Q: The target is a UBN2 domain-containing protein from Sesamum.

Target sequence: MKEVYAAPDRHIRYAATKAFFGTKMTGGSSVREHGIKMLSLVEKLEDLQAGLDNDTYIDVILQSLPPSYDPFVRNYNMNGLEKSINELINMLVQYEETTKKSESTVLVGEASTSKAKDKGARR

Starting minibinder sequence: SLADERANARDDRIYAQMVRMHKGIAKVRRLLRVKADEMSARKKRRLRRKLRRMQRDLEEYMAVFERFEAAFIAKMARKAARGEPVVAAQ

The two are predicted to dock like this:
Amino acid sequence: MKEVYAAPDRHIRYAATKAFFGTKMTGGSSVREHGIKMLSLVEKLEDLQAGLDNDTYIDVILQSLPPSYDPFVRNYNMNGLEKSINELINMLVQYEETTKKSESTVLVGEASTSKAKDKGARR
Amino acid sequence: SLADERANARDDRIYAQMVRMHKGIAKVRRLLRVKADEMSARKKRRLRRKLRRMQRDLEEYMAVFERFEAAFIAKMARKAARGEPVVAAQ
């Protein structure tokens, strides 16, 4: 049945590719949620026989991250790392946790000394 | 069949070109993200202009492809409405 109508397959491959290259991490999502979304797009491309090389997957995932991840991306590139997608996602999750821990520490310090206008607030 | 093989080869070439254009864009974006502090302002402006050109080229390429896909889908829909066999891959 499906073989009588091949246009959907070609369209599906095109749409999956457009989605993969165009997806960006939204400000409201965790990097884990974003990583799972990107991995699902990779799996869809693989299922469609439209898979790409690992370097391309990594490059696109890194480009999809917001500017707050620039230190991570620079470090990844400087060290010449060659990780799988899952390893990269795990590293990103760990980076996010470390950054949130630092931000939480800064927020505690801000609450003790306040945000810019919160003069001497205590927590 | 030879016709099916040629159509698949054409589709693969179109797909490969789209991928190449996306990869080029990603590479320039990565350069701007990781090497910004090592570049002169003039170099950065040049790369940003190049990036905008590459993005426009990709958009134009994809728009042409999307028009052909839309026309094909519309043709198949008209055939189905007339009760004709819808044959895309046979």

A: Every structure and binding outcome here is a computed prediction, and none is a measurement.

Q: What does K23N, in the binder's first helix, do?

A: Predicted affinity decreases, so the starting design remains the incumbent. The binder's Lys23 lies against target Thr56, which a shorter asparagine may struggle to reach. That is only an inference, since the mutant cannot be placed reliably on the target.

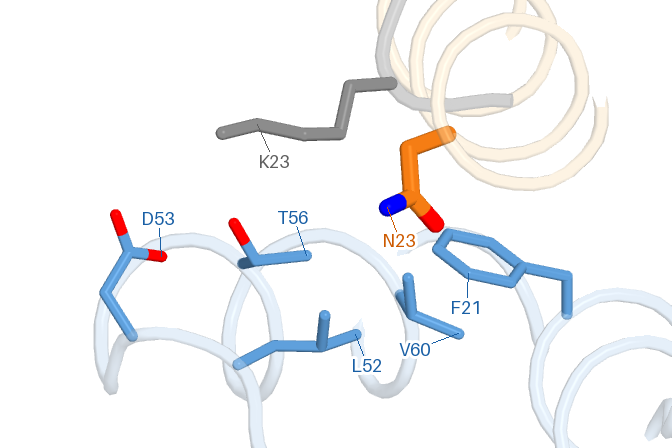
K23N laid onto the earlier pose, with the old side chain in gray, the new one in orange and target residues, including Phe21, Asp53 and Thr56, in blue. The close-ups each come from a single predicted structure, whose polar contacts are dashed; the text goes by what most predictions agree on, which may be fewer bonds.

Q: And D11G, earlier in that helix?

A: This mutant ranks far higher and becomes the incumbent. The binder's Asp11 forms a salt bridge with target Arg10, whereas glycine only grazes it. However, that arginine now gains a backbone hydrogen bond from binder Asn8, packing from Tyr15 and a salt bridge from Asp12, which lets go of target Arg13. Removing a side chain plausibly lets Arg10 settle among better partners.

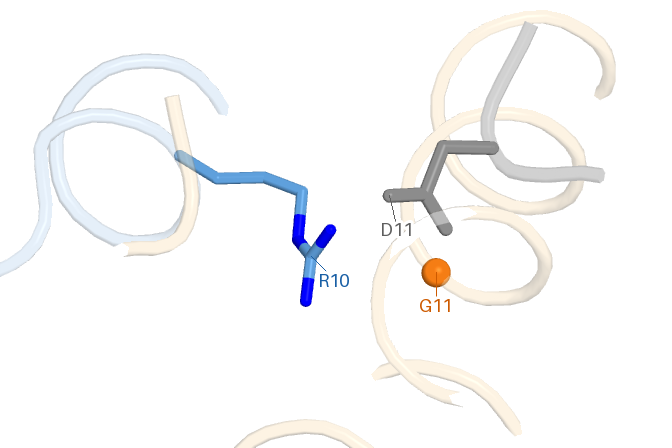
D11G beside target Arg10, with the old binder laid onto the new pose.

Q: How does R29E+M62W, spanning the first and second helices, fare?

A: It underperforms in silico. Binder position 29 still touches target Gln63 and no longer puts a positive charge near target Lys24. Trp62 keeps methionine's contact with target Tyr14 but loses target Lys18. The binder's Glu66 loses both those partners, while its His22 gains a hydrogen bond to Tyr14. The bulky indole may displace Glu66, though neither substitution is tested alone.

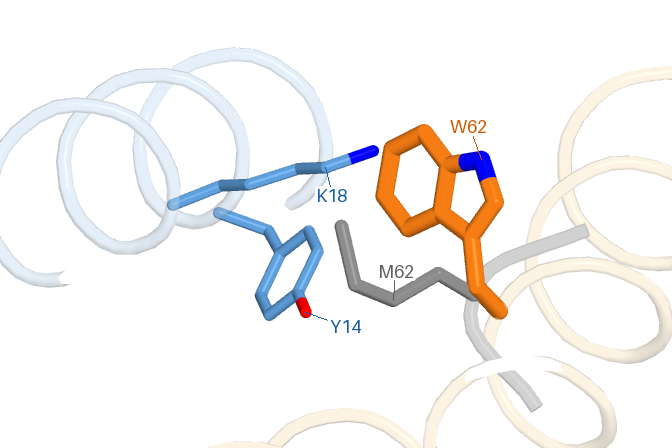
M62W with target Tyr14 and Lys18.

Q: What about A26G+E66V, in the same two helices?

A: Predicted affinity decreases sharply, and no dependable binding geometry emerges. In the incumbent, Ala26 brushes target Val60 and Gln63, while Glu66 hydrogen-bonds to target Tyr14 and pairs with target Lys18. Valine can make neither polar interaction, and glycine may loosen the helix, so either could contribute.

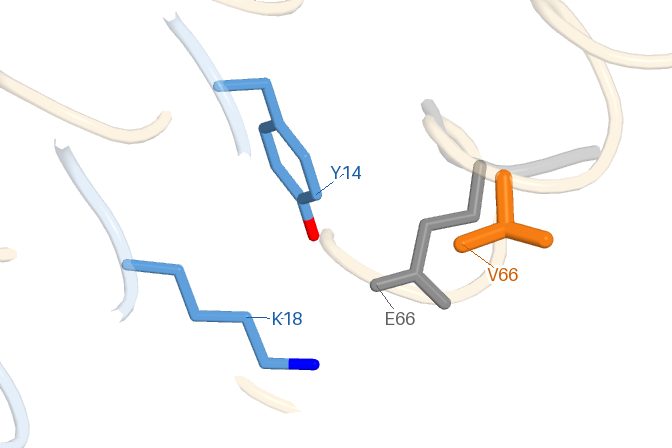
E66V laid onto the earlier pose, near target Tyr14 and Lys18.

Q: What happens with M62Q+A89D, in the second and third helices?

A: The mutant ranks far lower. The binder's Met62 rests on target Tyr14 and Lys18, but the more polar glutamine scarcely reaches the tyrosine. Binder Ala89 sits against target Pro8 and Arg10, with backbone-to-backbone hydrogen bonds to Asp9 and Arg10; aspartate keeps none of this. Binder Val86 also leaves target Tyr5. Both patches suffer, so the blame cannot be divided.

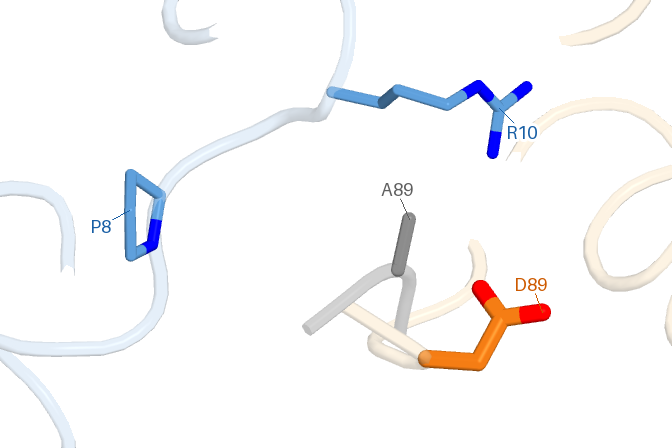
A89D with target Pro8 and Arg10.

Q: And R29N+V86F, in the first and third helices?

A: Predicted affinity increases, and both substitutions join the incumbent. The binder's Arg29 sits close to the like charge of target Lys24. Neutral asparagine removes that pairing, stays against target Gln63 and adds a hydrogen bond to it. At binder position 86, phenylalanine meets target Val4 where valine meets Tyr5. The chemistry at 29 is an appealing explanation, but the gain belongs to the pair.

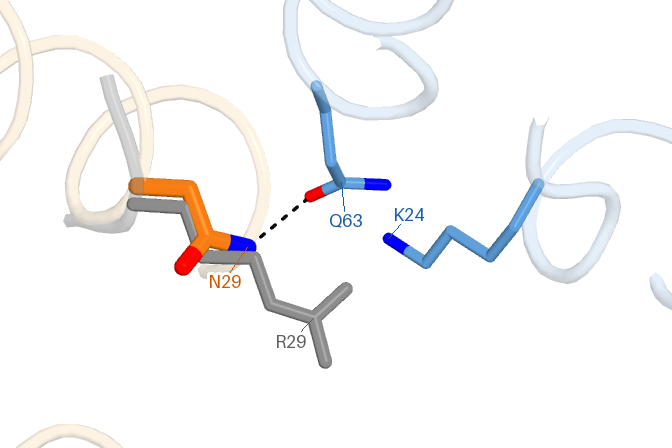
R29N with target Lys24 and Gln63.

Q: What does A26L+F86V do?

A: Predicted affinity is essentially unchanged, and the incumbent stays. Binder Leu26 fits against target Asp59, Val60 and Gln63, which alanine only skims, while the restored Val86 loses target Val4. Elsewhere, binder Arg33 gains packing on target Asp70, but binder Arg30 and Glu69 lose theirs on target Leu62 and Arg10, respectively. Gains and losses may cancel.

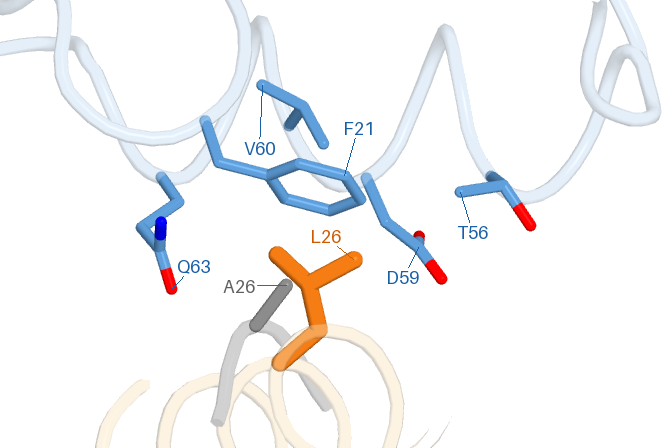
A26L among target residues including Asp59, Val60 and Gln63.

Q: How about the conservative pair I25L+E66D?

A: It underperforms by a wide margin in silico. Either side chain at binder position 25 makes only glancing contact with target Gln63. Asp66 keeps glutamate's charge but is one methylene shorter, and it loses target Tyr14 and Lys18, suggesting that reach matters. The binder's tail also sheds contacts with target Val4, Arg10 and Arg13. New contacts from binder Asp12 and Lys23 apparently do not compensate.

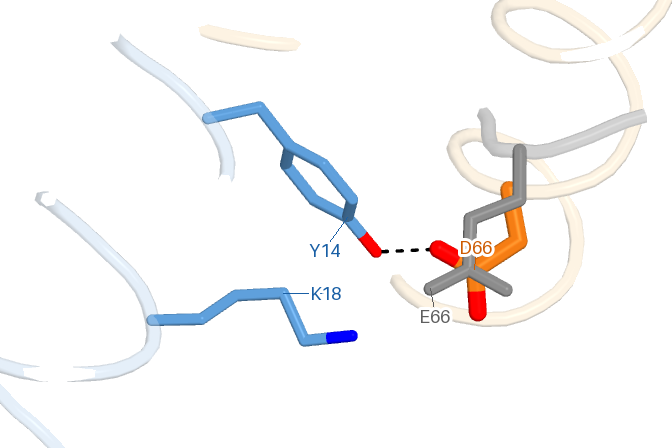
E66D with target Tyr14 and Lys18.

Q: What does Q90V do at the binder's C-terminus?

A: It ranks about level with the incumbent and is not kept. The binder's Gln90 makes a backbone hydrogen bond to target Arg13, whereas valine leans on target Ala7. Binder Glu69 also stops packing against target Arg10. This loop residue seems able to trade partners at little cost.

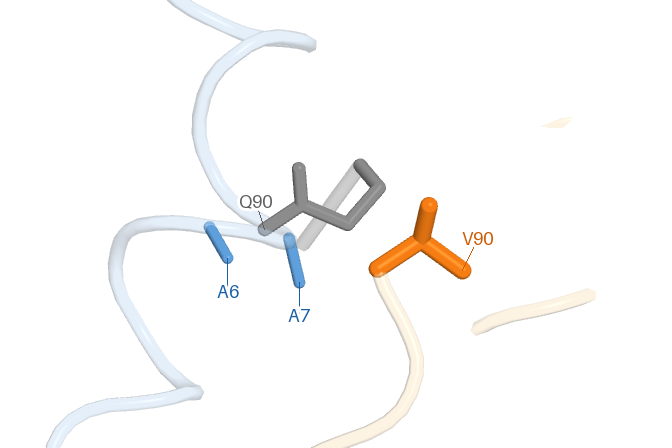
Q90V near target Ala6 and Ala7, with the old binder laid onto the new pose.

Q: And I14M+Q90E?

A: This mutant outperforms the incumbent in silico and replaces it. Binder position 14, in the first helix, has no lasting target contact before or after, and Glu90 gives up the bond to target Arg13. Binder Asp37 gains a salt bridge with target Arg74, while the binder's Glu69, Phe86 and Ala89 lose packing. These contacts do not readily explain the improvement.

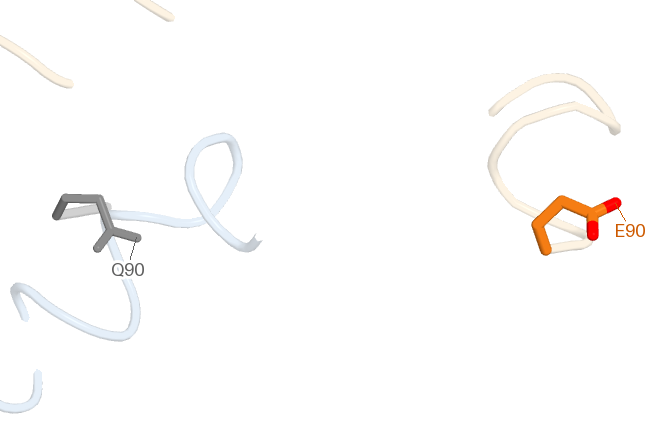
Q90E with the old binder laid onto the new pose and no target residue close enough to draw.

Q: What comes of F65I+I73A, both in the second helix?

A: Predicted affinity is much lower. The binder's Phe65 spans target Arg10 and Tyr14, but isoleucine reaches only the tyrosine. Trimming binder Ile73 removes its contact with target His11, and binder Glu69 loses its hydrogen bond to that histidine's backbone. Together, the smaller side chains probably leave this surface underfilled.

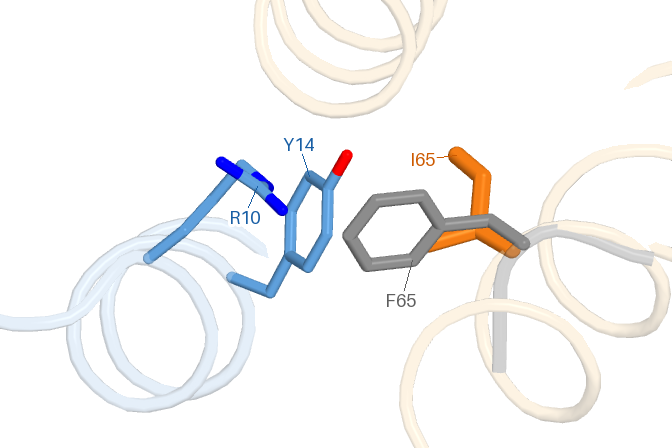
F65I with target Arg10 and Tyr14.

Q: How does R33W+E69W, with a tryptophan in each of the first two helices, compare?

A: It ranks far lower. The binder's Arg33 hydrogen-bonds to the backbone of target Leu62, Leu65 and Pro66 and forms a salt bridge with Asp70. Tryptophan replaces that network with packing against target Asp70, Val73, Arg74 and Asn77. Binder Trp69 touches target Arg10 but lacks glutamate's salt bridge to it and hydrogen bond to target His11. The pose shifts too. Bulk appears a poor substitute for these matched polar interactions.

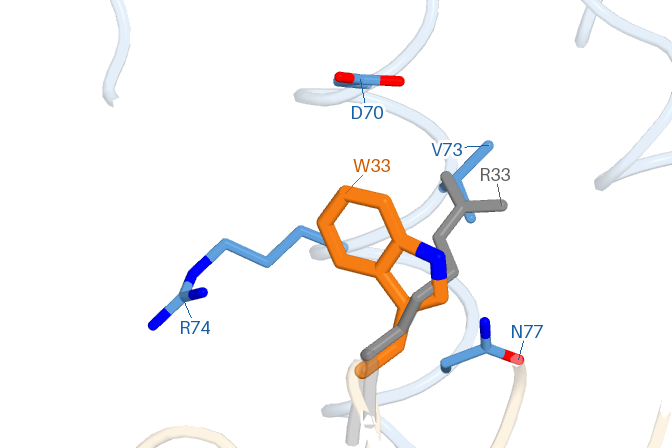
R33W with target Asp70, Val73, Arg74 and Asn77, the old binder laid onto the new pose.

Q: What about M18K, in the first helix?

A: Predicted affinity decreases steeply. The binder's Met18 lies against target Tyr14, and lysine would bring a charge into that hydrophobic contact, near the target's own Lys18. Charge burial or repulsion is a reasonable guess, but the mutant's placement is too uncertain to show either.

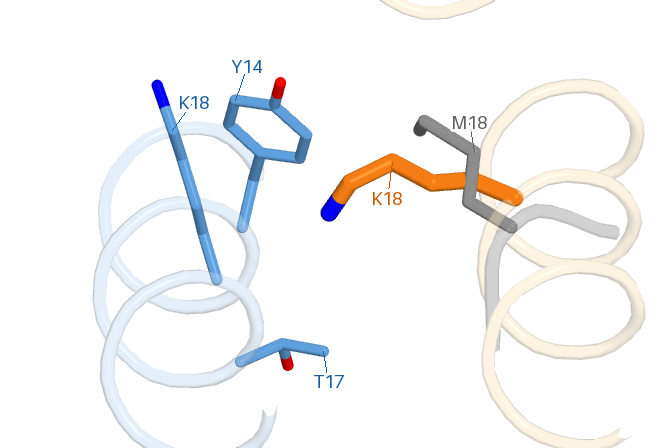
M18K laid onto the earlier pose, with target Tyr14, Thr17 and Lys18.

Q: And Y15W+V19I, enlarging two residues a helical turn apart?

A: The pair ranks lower. The binder's Tyr15 contacts target Arg10, Arg13 and Tyr14 and hydrogen-bonds to Thr17. Tryptophan keeps Arg13 and Thr17 but trades the others for target Ala50. Binder Ile19 settles against target Phe21 and Leu52, where valine makes little contact. Despite other gains, binder Asn8 loses its backbone bond to target Arg10, and binder Phe65 its packing there. Disturbing that arginine's surroundings may outweigh the added contact.

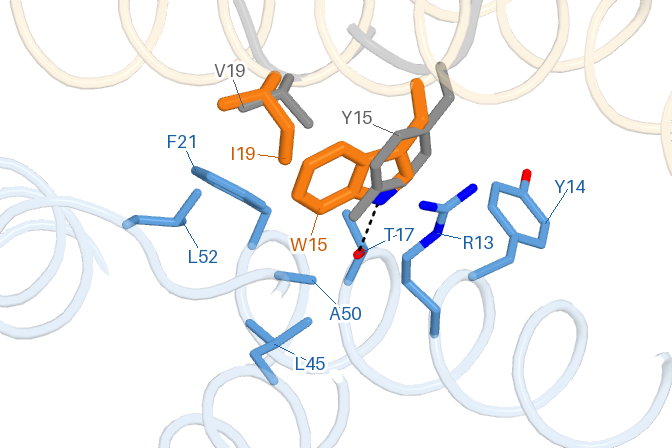
Y15W+V19I with target residues including Arg13, Thr17, Phe21, Ala50 and Leu52.

Q: What does F65D do alone?

A: It underperforms heavily in silico. Binder Asp65 still touches target Tyr14 but loses Arg10, despite their opposite charges. Binder Tyr15 also slips off both those residues. Isoleucine at 65 loses Arg10 as well, which suggests that this site calls for a broad aromatic face.

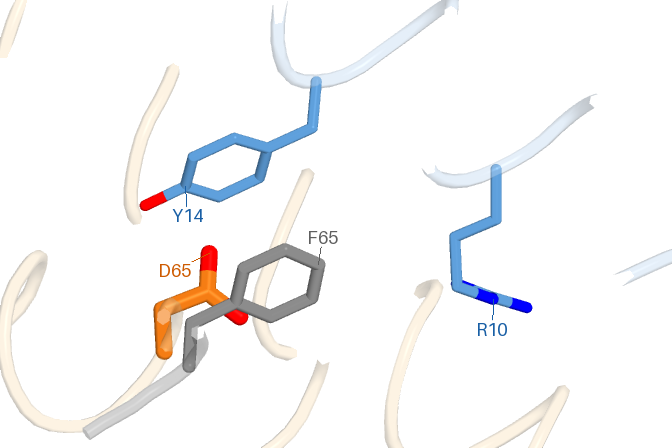
F65D with target Arg10 and Tyr14.

Q: How does K23T+I25K fare in the first helix?

A: Predicted affinity is far lower. Local contacts offer little explanation: binder Thr23 still meets target Thr56, and Lys25, like isoleucine, only brushes target Gln63. Farther away, binder Asn8 loses its backbone bond to target Arg10, and binder Tyr15 moves from target Arg10 and Tyr14 onto Thr17. The damage may therefore be indirect.

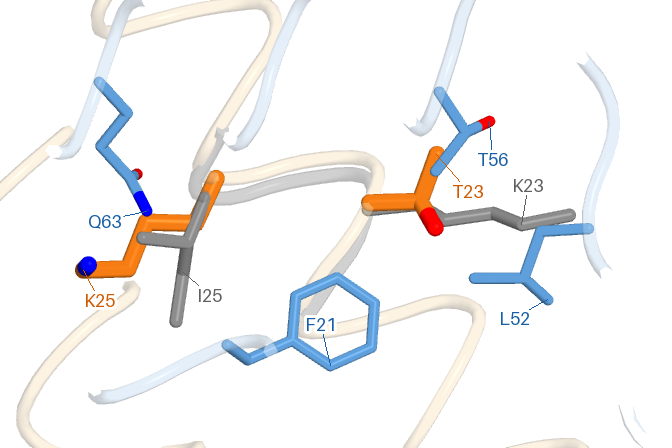
K23T+I25K with target Phe21, Leu52, Thr56 and Gln63.

Q: And R30M, farther along that helix?

A: Predicted affinity holds about steady, so the incumbent stays. The binder's Arg30 pairs with target Asp59, touches Leu62 and hydrogen-bonds to Asn77. Methionine instead nestles against target Leu62, Gln63 and Val73. Binder Arg33 gains a bond to the backbone of target Gln63, while binder Asp37 loses target Arg74. Nonpolar packing seems to roughly repay the lost polar interactions.

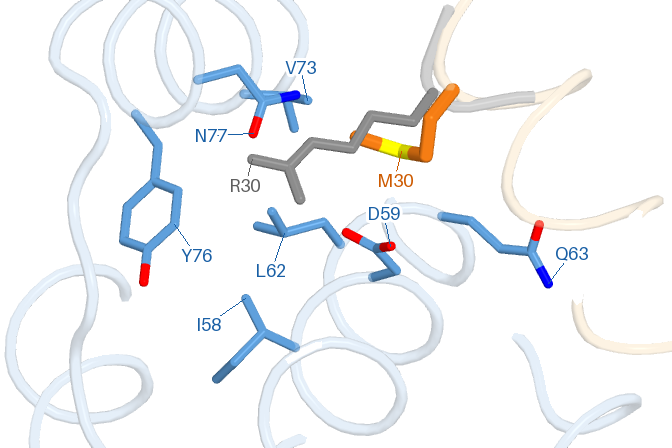
R30M with target residues including Asp59, Leu62, Gln63, Val73 and Asn77.

Q: Which design ranks highest overall?

A: The one carrying D11G+I14M+R29N+V86F+Q90E, whose predicted affinity is far higher than the starting design's.

Its sequence: SLADERANARGDRMYAQMVRMHKGIAKVNRLLRVKADEMSARKKRRLRRKLRRMQRDLEEYMAVFERFEAAFIAKMARKAARGEPFVAAE

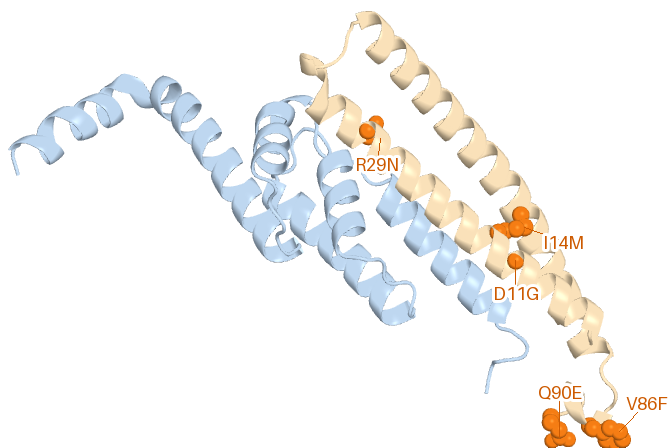
The final complex, with the target in pale blue, the binder in pale orange and the side chains of D11G+I14M+R29N+V86F+Q90E as orange spheres.

Q: What does this target want from a binder?

A: The predictions favor a close fit around target Arg10 and Tyr14. On the binder, the clearest evidence supports glycine over aspartate at 11, a nonpolar methionine at 18 and an aromatic ring at 65. Paired substitutions also point to keeping Tyr15, hydrophobic Met62 and Ile73, and glutamates at 66 and 69 that reach target Lys18 and Arg10, respectively.

At the other end of the interface, they favor binder Arg33 against the target's backbone and Asp70, Lys23 beside target Thr56, and possibly a neutral hydrogen-bonding residue at 29 facing target Gln63. Binder positions 30 and 90 look more tolerant.

The predictions disfavor lysine at binder position 18, aspartate at 65 and asparagine at 23. Less certainly, because the substitutions come in pairs, they argue against shortening Glu66 or placing tryptophan at 15, 33, 62 or 69, where added bulk comes with the loss of existing contacts.